Engineer: The target is a DUF4031 domain-containing protein from Actinomycetes.

Target sequence: MAVLIDPPSWPGPGGLLWSHLVSDGCYEELHEFARRLGVPERAFDRDHYDVPETVYGRAVLLGAEPVSSRELVRRLRAAGLRRPKFRSPAGQPPRFPAGRPPRSSGG

Starting nanobody, numbered sequentially along its chain: EVQLVESGGGLVQPGGSLRLSCAASGRTSSINIMGWFRQAPGQEREFVALIYLSNGATDYSDSAKGRFTISRDNAKNTVYLQMNSLKPEDTGVYFCAANRLLGGHKRYWGQGTQVTVSS

Backbone model:
């Protein structure tokens, strides 16, 4: 079980690039890691924290495993912890890639 | 593997300076980030400073900016933390940390060196 982080590549608040921080074990592990980083709980978005580039090196030294965004989503899904948005709040852009092509038919 | 050995801690008066060292040994060519954390009694370990070994870029906590400088001596596989204008709030155990990427991702911690700032 590991806390994972992808490279800072998202433009976001503060004119900074941002990463996603997830766990492939459990949400409790992720929340505890984020608390140790000083990332506020309100930054949690269903299955990840958004972290700015200014925190990236600190996260890695504290124990986050650097992985690609694709690998991050793959491991999150494999752990059964992926919780994609069913509906985004108005005016909030997605901050975490959906990770897969749309599947339009069930039947 | 990688071993980290800190040195340079001690007792110093407010306003004084100390230089901490962290010597890395073993498979050091795979280390990409090194840095320092500190832990005061009854508190959690907190970030102080880091340096990226590939390009020398640095980052500092708000409390360290302007007073502490992290640097690296590539020939000695050693990083340093120059701590100036020390305050009682800087008291704690200072831990060296390193991240190794080759052969998987692994974090290494030193044993820590005590820094006490007291009159």
């Amino acid at each position: 079980m590991a806390v994972l982080i992808d490279p800072p590549s998202w433009p976001g608040p503060g004119g900074l690039l941002w990463s996603h921080l997830v766990s492939d074990g459990c949400y409790e592990e992720l929340h505890e890691f984020a608390r140790r980083l000083g990332v506020p709980e309100r930054a949690f978005d269903r299955d990840h924290y958004d972290v700015p580039e200014t925190v990236y090196g600190r996260a890695v030294l504290l124990g986050a495993e650097p992985v690609s965004s694709r690998e991050l989503v793959r491991r999150l899904r494999a752990a059964g912890l992926r919780r994609p948005k069913f509906r985004s709040p108005a005016g909030q852009p997605p901050r975490f890639p959906a990770g897969r092509p749309p599947r339009s038919s069930g039947g | 593997e990688v071993q980290l050995v800190e040195s340079g801690g001690g007792l110093v008066q407010p306003g004084g300076s100390l230089r901490l060292s962290c010597a890395a040994s073993g498979r050091t060519s795979s280390i990409n980030i090194m840095g320092w954390f500190r832990q005061a009694p009854g508190q959690e370990r907190e970030f102080v400073a880091l340096i990226y070994l590939s390009n020398g870029a640095t980052d500092y906590s708000d409390s360290a900016k302007g007073r502490f400088t992290i640097s690296r001596d590539n020939a000695k596989n050693t990083v340093y933390l120059q701590m100036n204008s020390l305050k009682p709030e800087d008291t704690g155990v200072y831990f060296c940390a390193a991240n190794r990427l080759l052969g998987g991702h692994k974090r290494y911690w030193g044993q820590g060196t005590q820094v006490t700032v007291s009159s």

All structures and outcomes here are computed predictions, unverified by measurement.

Judge the binder's M34R/Y52G variant: does binding to the target drop?

Analyst: Yes, predicted binding drops sharply. In the starting design, our reference, binder M34 only grazes target L61, and Y52 brushes target Y56 and G57. The variant has no reliable placement on the target. Position 34 usually points into a nanobody's core, so arginine may disturb the fold, but its effect can't be separated from losing the tyrosine ring.

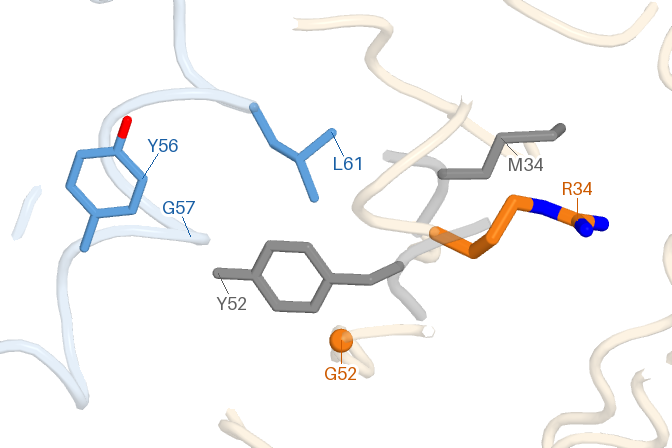
Binder changes M34R/Y52G near target Y56, G57 and L61, with old side chains gray, new ones orange and target residues blue. Throughout, dashed lines are the polar contacts of just the one model drawn; the description keeps to bonds found in a majority of the models.

Engineer: Does L50I/Y52V do anything to binding at all?

Analyst: Yes, it is predicted to weaken it greatly. Binder L50, in CDR2, rests against target G57, R58 and L61, whereas the variant's position is uncertain. Both replacements are hydrophobic but branch close to the backbone, a shape that may fit this target helix poorly.

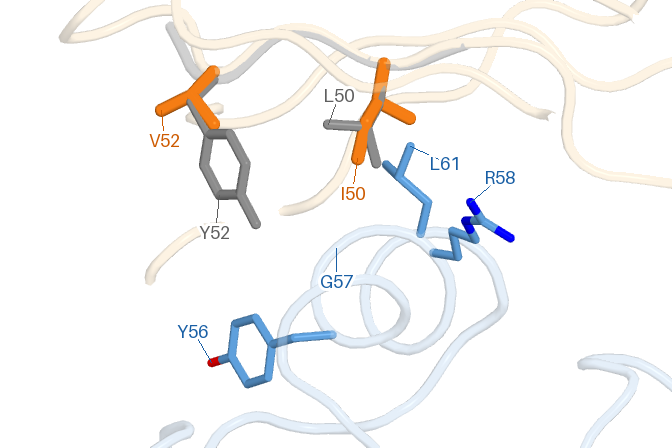
L50I/Y52V overlaid on the reference pose, with target Y56, G57, R58 and L61.

Engineer: Could you say whether I33V/A97E/L101I/R107F is favourable for binding?

Analyst: No, it is highly unfavourable in the prediction, with no dependable complex. In the reference, binder I33 touches target V60 and L61, L101 meets target P66, and R107 hydrogen-bonds to the target's G63 backbone. Phenylalanine's side chain can't make that bond, and A97E brings a charge near the hydrophobic target L61. Either could contribute.

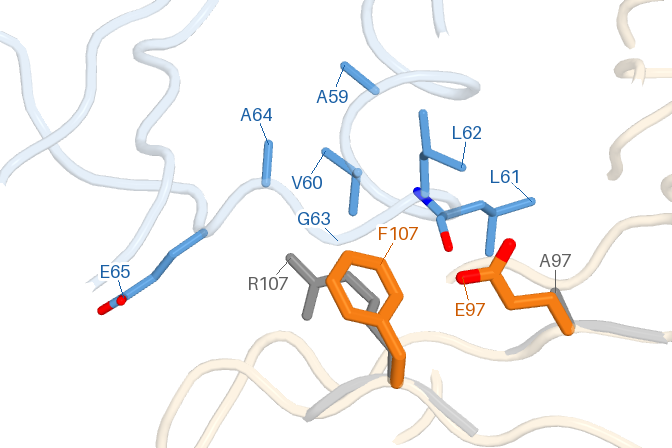
R107F and A97E overlaid on the reference pose, with target A59 through E65.

Engineer: If you tried L50R/N99D, what outcome would you anticipate?

Analyst: A steep decline in predicted binding. Binder L50 covers target L61 and N99 lies against target V60. The variant doesn't settle into a clear pose, but both changes put charges beside hydrophobic side chains, where shedding water would probably be costly.

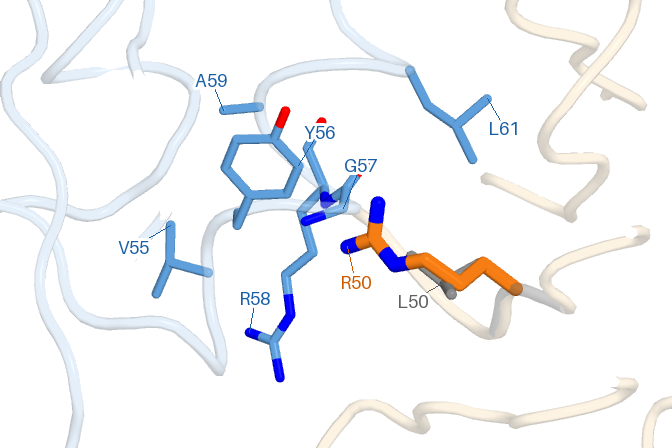
L50R overlaid on the reference pose, with target residues including G57, R58 and L61.

Engineer: Would N99I/H105L make the binder better?

Analyst: Probably not; it looks worse in the prediction. In CDR3, binder N99 contacts target V60 and H105 lies along target E65 and P66. Extra hydrophobicity alone doesn't appear to suit this patch, though without a trustworthy pose the contacts can't say why.

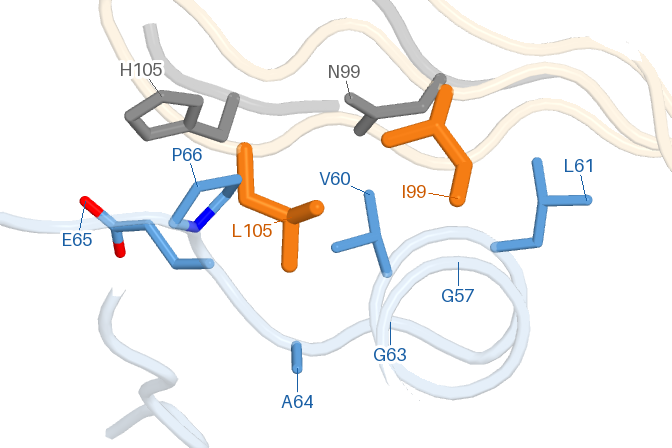
N99I/H105L overlaid on the reference pose, with target residues including V60, E65 and P66.

Engineer: Does G35S/D59Y/L101M/R107D strengthen the binder's hold on the target?

Analyst: No, modelled binding gets much weaker, and the placement becomes unclear. D59Y removes the charge that forms a salt bridge with target R58, while R107D puts a short acid where arginine donates a hydrogen bond to the target's backbone. The changes beside target L61 and P66, G35S and L101M, may also matter.

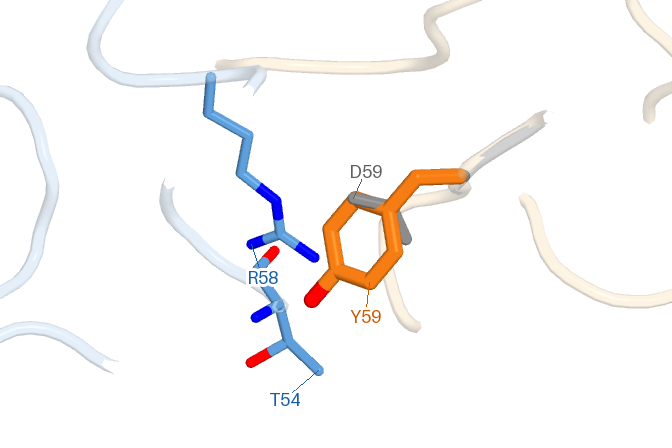
D59Y overlaid on the reference pose, with target T54 and R58.

Engineer: Judge M34L/L50T/Y52E/N99R: does binding drop?

Analyst: Yes, it is predicted to drop, and no convincing pose emerges. Threonine offers less hydrophobic surface than binder L50 presents to target L61. Y52E and N99R also add charges near the uncharged target G57 and V60, so several explanations are plausible.

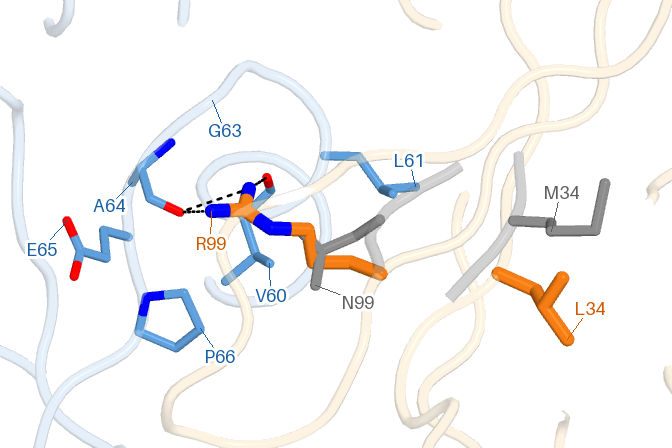
N99R and M34L with target V60, L61 and G63 through P66.

Engineer: Does G35P/L50V/D59E/A97D affect binding at all?

Analyst: Yes, it severely weakens predicted binding, leaving the interface unresolved. Binder G35 and A97 are small residues at the edge of target L61. Proline could distort the binder's strand, and aspartate could bury a charge. Meanwhile, L50V shortens a contact residue and D59E lengthens the partner of target R58.

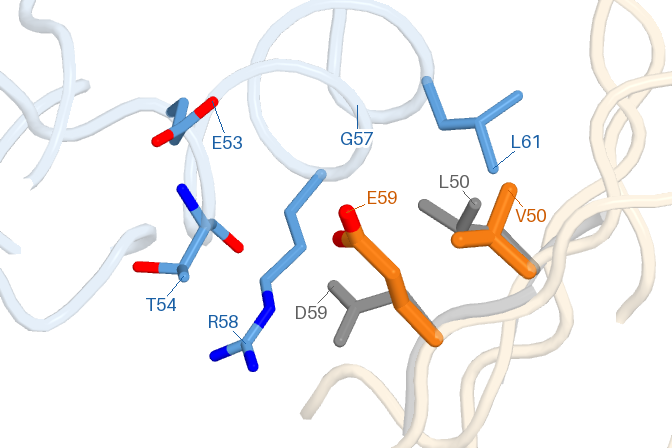
L50V and D59E overlaid on the reference pose, with target residues including T54, R58 and L61.

Engineer: Is Y52H/R107Y a favourable pair of changes?

Analyst: No, it is predicted to be very unfavourable. Binder R107 lies against target L61 and G63 and bonds to the G63 backbone. A rigid ring may not reproduce that reach, but the variant can't be placed reliably, and Y52H, beside target Y56 and G57, may share responsibility.

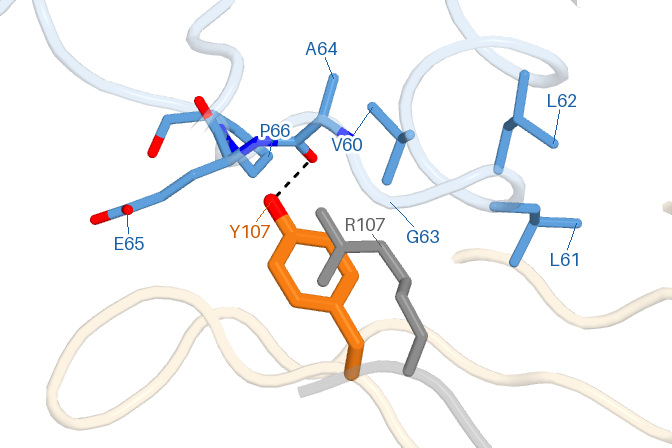
R107Y with target V60 through P66.

Engineer: What would you anticipate from H105Y/R107K?

Analyst: A large improvement in predicted binding, and this design becomes the reference. Binder Y105 keeps histidine's contacts with target E65 and P66, adds G63 and A64, and hydrogen-bonds to the V60 backbone. Binder K107 still touches target G63 but bonds to the L62 backbone, and binder A97 closes on target L61. Tyrosine's longer reach and hydroxyl plausibly suit this junction of helix and loop, although neither change is tested alone.

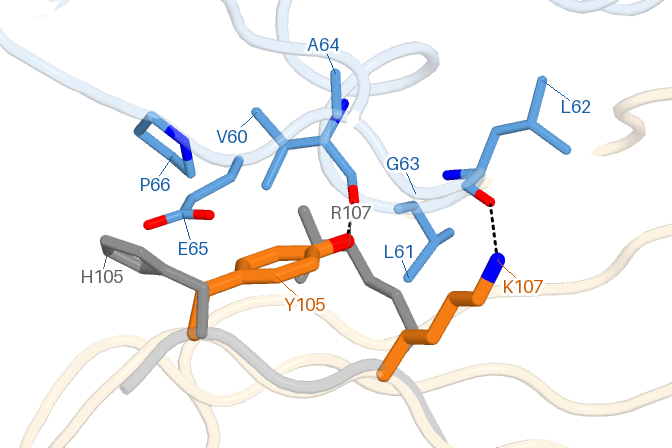
H105Y/R107K with target V60 through P66.

Engineer: Would I33L/N99I improve on that reference?

Analyst: Probably not; the prediction looks far worse. Binder I33 touches both target V60 and L61, while leucine keeps only L61. Binder I99 meets both more closely than asparagine does, and F47 gains contact with target L61, so added contacts don't guarantee improvement. The changed shape at 33 or extra bulk at 99 may spoil the fit.

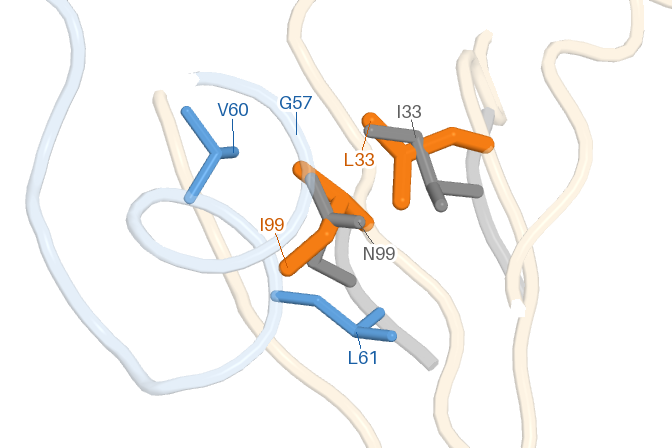
I33L/N99I with target G57, V60 and L61.

Engineer: Does I31L/S54R/L101I/K107R strengthen the hold?

Analyst: Yes, it strengthens predicted binding, and all four changes enter the reference. Binder positions 31 and 54 have no consistent target contact before or after. I101 meets target P66 as leucine does, and R107 keeps the bond to the target's L62 backbone but loses the G63 contact. These contacts don't explain the gain.

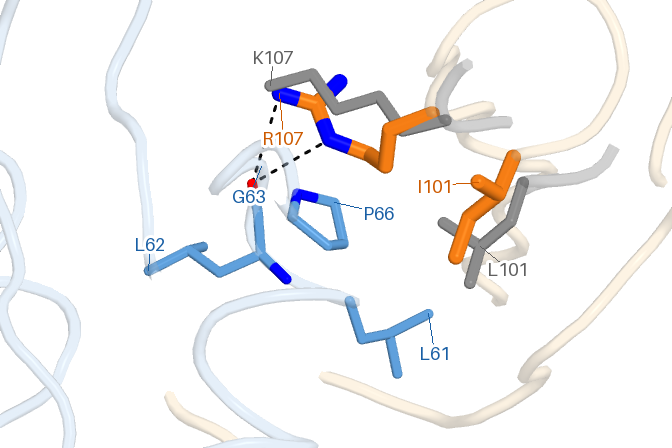
K107R and L101I with target L61, L62, G63 and P66.

Engineer: Judge D59Y/R107K: does binding drop?

Analyst: No, predicted binding holds about steady, so the reference stays. Binder Y59 trades the salt bridge with target R58 for contact with T54. Binder K107 regains target G63, Y52 bonds to the target's G57 backbone, and N99 meets target V60. Against that, binder Y60 loses its backbone bond to target R58, and A97 loosens from target L61. The gains and losses may cancel.

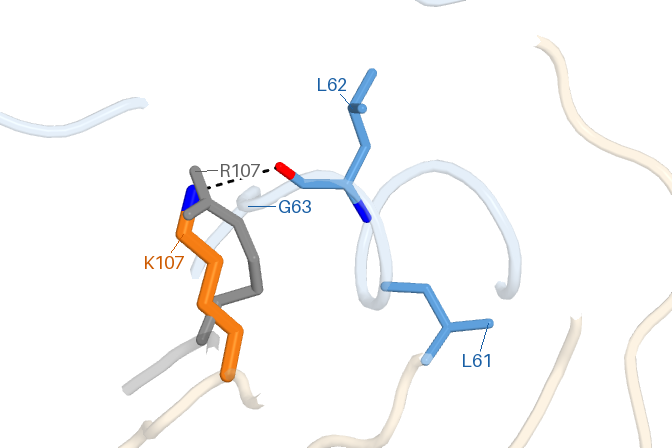
R107K with target L61, L62 and G63.

Engineer: Does D59V/N99A do anything to binding?

Analyst: Yes, it is predicted to strengthen it, making this the new reference. Binder V59 gives up the salt bridge and only skims target T54, while A99, like asparagine, hardly reaches target V60 and L61. Elsewhere, binder Y52 settles against target G57 and bonds to its backbone, and I101 reaches target V60.

Binder Y60 and A97 again lose their contacts, and R107's bond moves from the backbone of target L62 to that of L61. The pair may let neighbouring residues seat better, but neither change can take sole credit.

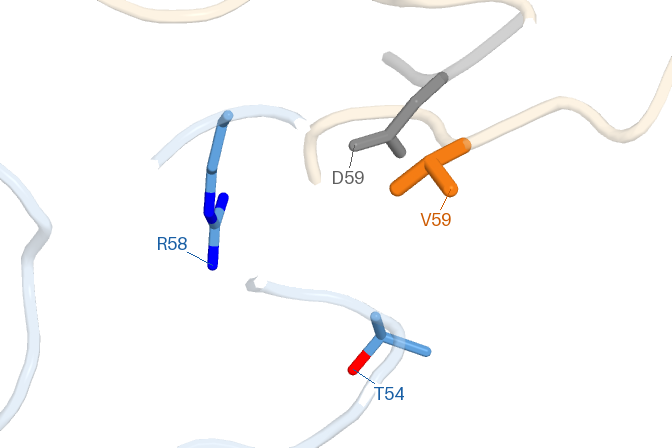
D59V with target T54 and R58.

Engineer: Could you say whether G35N/R107M is favourable?

Analyst: No, it is strongly unfavourable for predicted binding, with no well-defined complex. Binder R107 now lies across target L61, L62 and G63. Methionine is also long and flexible, but its side chain can't donate a hydrogen bond. Asparagine may also crowd the space that binder G35 leaves beside target L61.

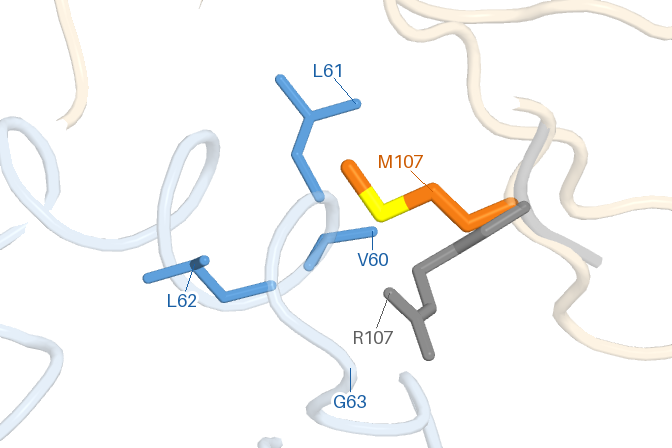
R107M overlaid on the reference pose, with target V60 through G63.

Engineer: If you tried I33V/Y105R, what would you expect?

Analyst: A large decline in computed binding. Binder Y105 lies along the target loop and bonds to the backbone of target V60, G63 and A64, whereas arginine makes no lasting contact. Binder V33 keeps target L61 but loses V60, as I101 also loses V60. A new bond from binder R107 to the target's L62 backbone apparently can't compensate for losing the ring and that hydrophobic cover.

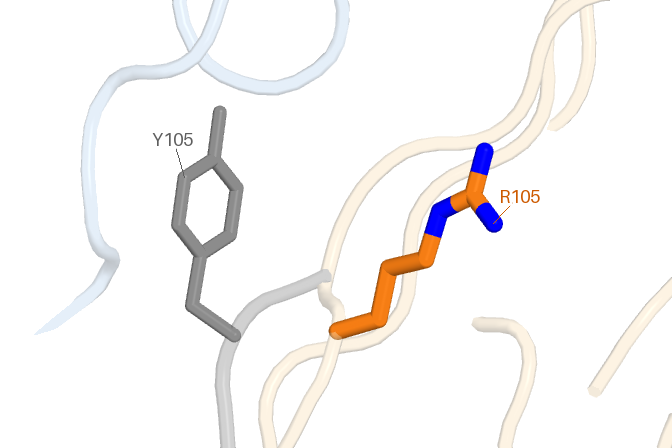
Y105R with the reference binder overlaid on the new pose and no target residue near enough to draw.

Engineer: Would Y52P/A98R make the binder better?

Analyst: Probably not; it is predicted to be much worse. Binder Y52 rests on target Y56 and G57 and bonds to the G57 backbone, while proline keeps none of this and may reshape CDR2. Binder R98, like alanine, only brushes target L61, so it adds bulk and charge with no visible return.

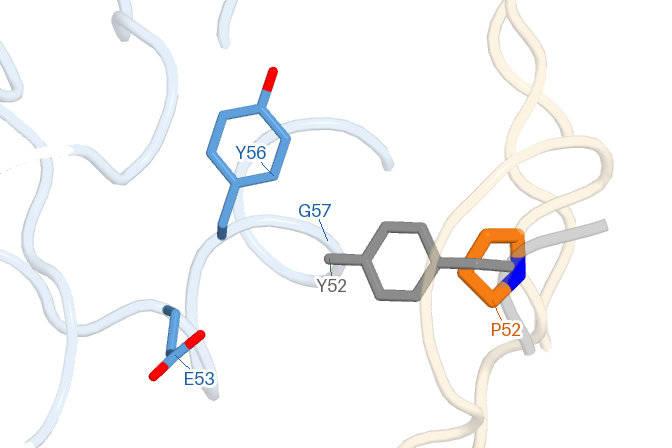
Y52P with target E53, Y56 and G57.

Engineer: Which design comes out best overall?

Analyst: The one carrying I31L/S54R/D59V/N99A/L101I/H105Y, with position 107 back at its original arginine. It is predicted to bind far better than the start, and its modelled interface is confident.

Final sequence: EVQLVESGGGLVQPGGSLRLSCAASGRTSSLNIMGWFRQAPGQEREFVALIYLRNGATVYSDSAKGRFTISRDNAKNTVYLQMNSLKPEDTGVYFCAAARILGGYKRYWGQGTQVTVSS

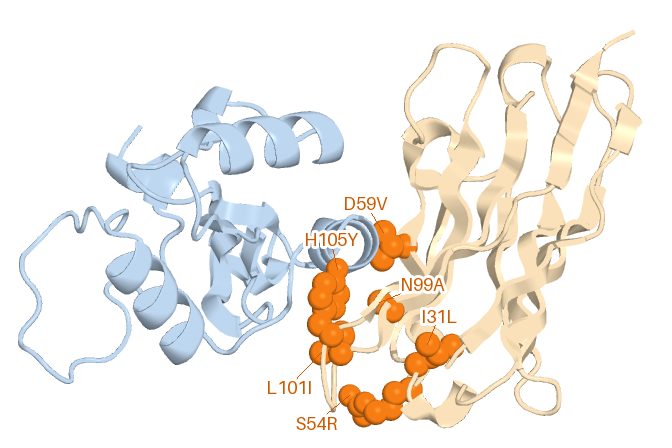
The whole final complex, with the target pale blue, the binder pale orange and side chains that differ from the start as orange spheres.

Engineer: What does this target want from a binder?

Analyst: The predictions favour hydrophobic cover for the target helix around V60 and L61, with hydrogen bonds to the nearby backbone. Binder I33, F37, L50 and I101 supply the cover, and I101 also reaches target P66. In the framework, F47 rests on target R58 and E44 pairs with target R35, though it also sits near the like-charged target E32. No design varies those two.

For the backbone bonds, they favour tyrosine at binder 105 along target G63 to P66, tyrosine at 52 against target G57, and a long, positive donor at 107, either arginine or lysine. The salt bridge from binder 59 appears dispensable, and alanine suffices at 99.

Designs fare worse when they add charge at binder 34, 50 or 97 through 99, enlarge G35, replace I33, L50 or Y52, or lose the ring at 105 or the positive charge at 107. Every design combines changes, so these are predicted patterns to avoid, with each residue's share uncertain.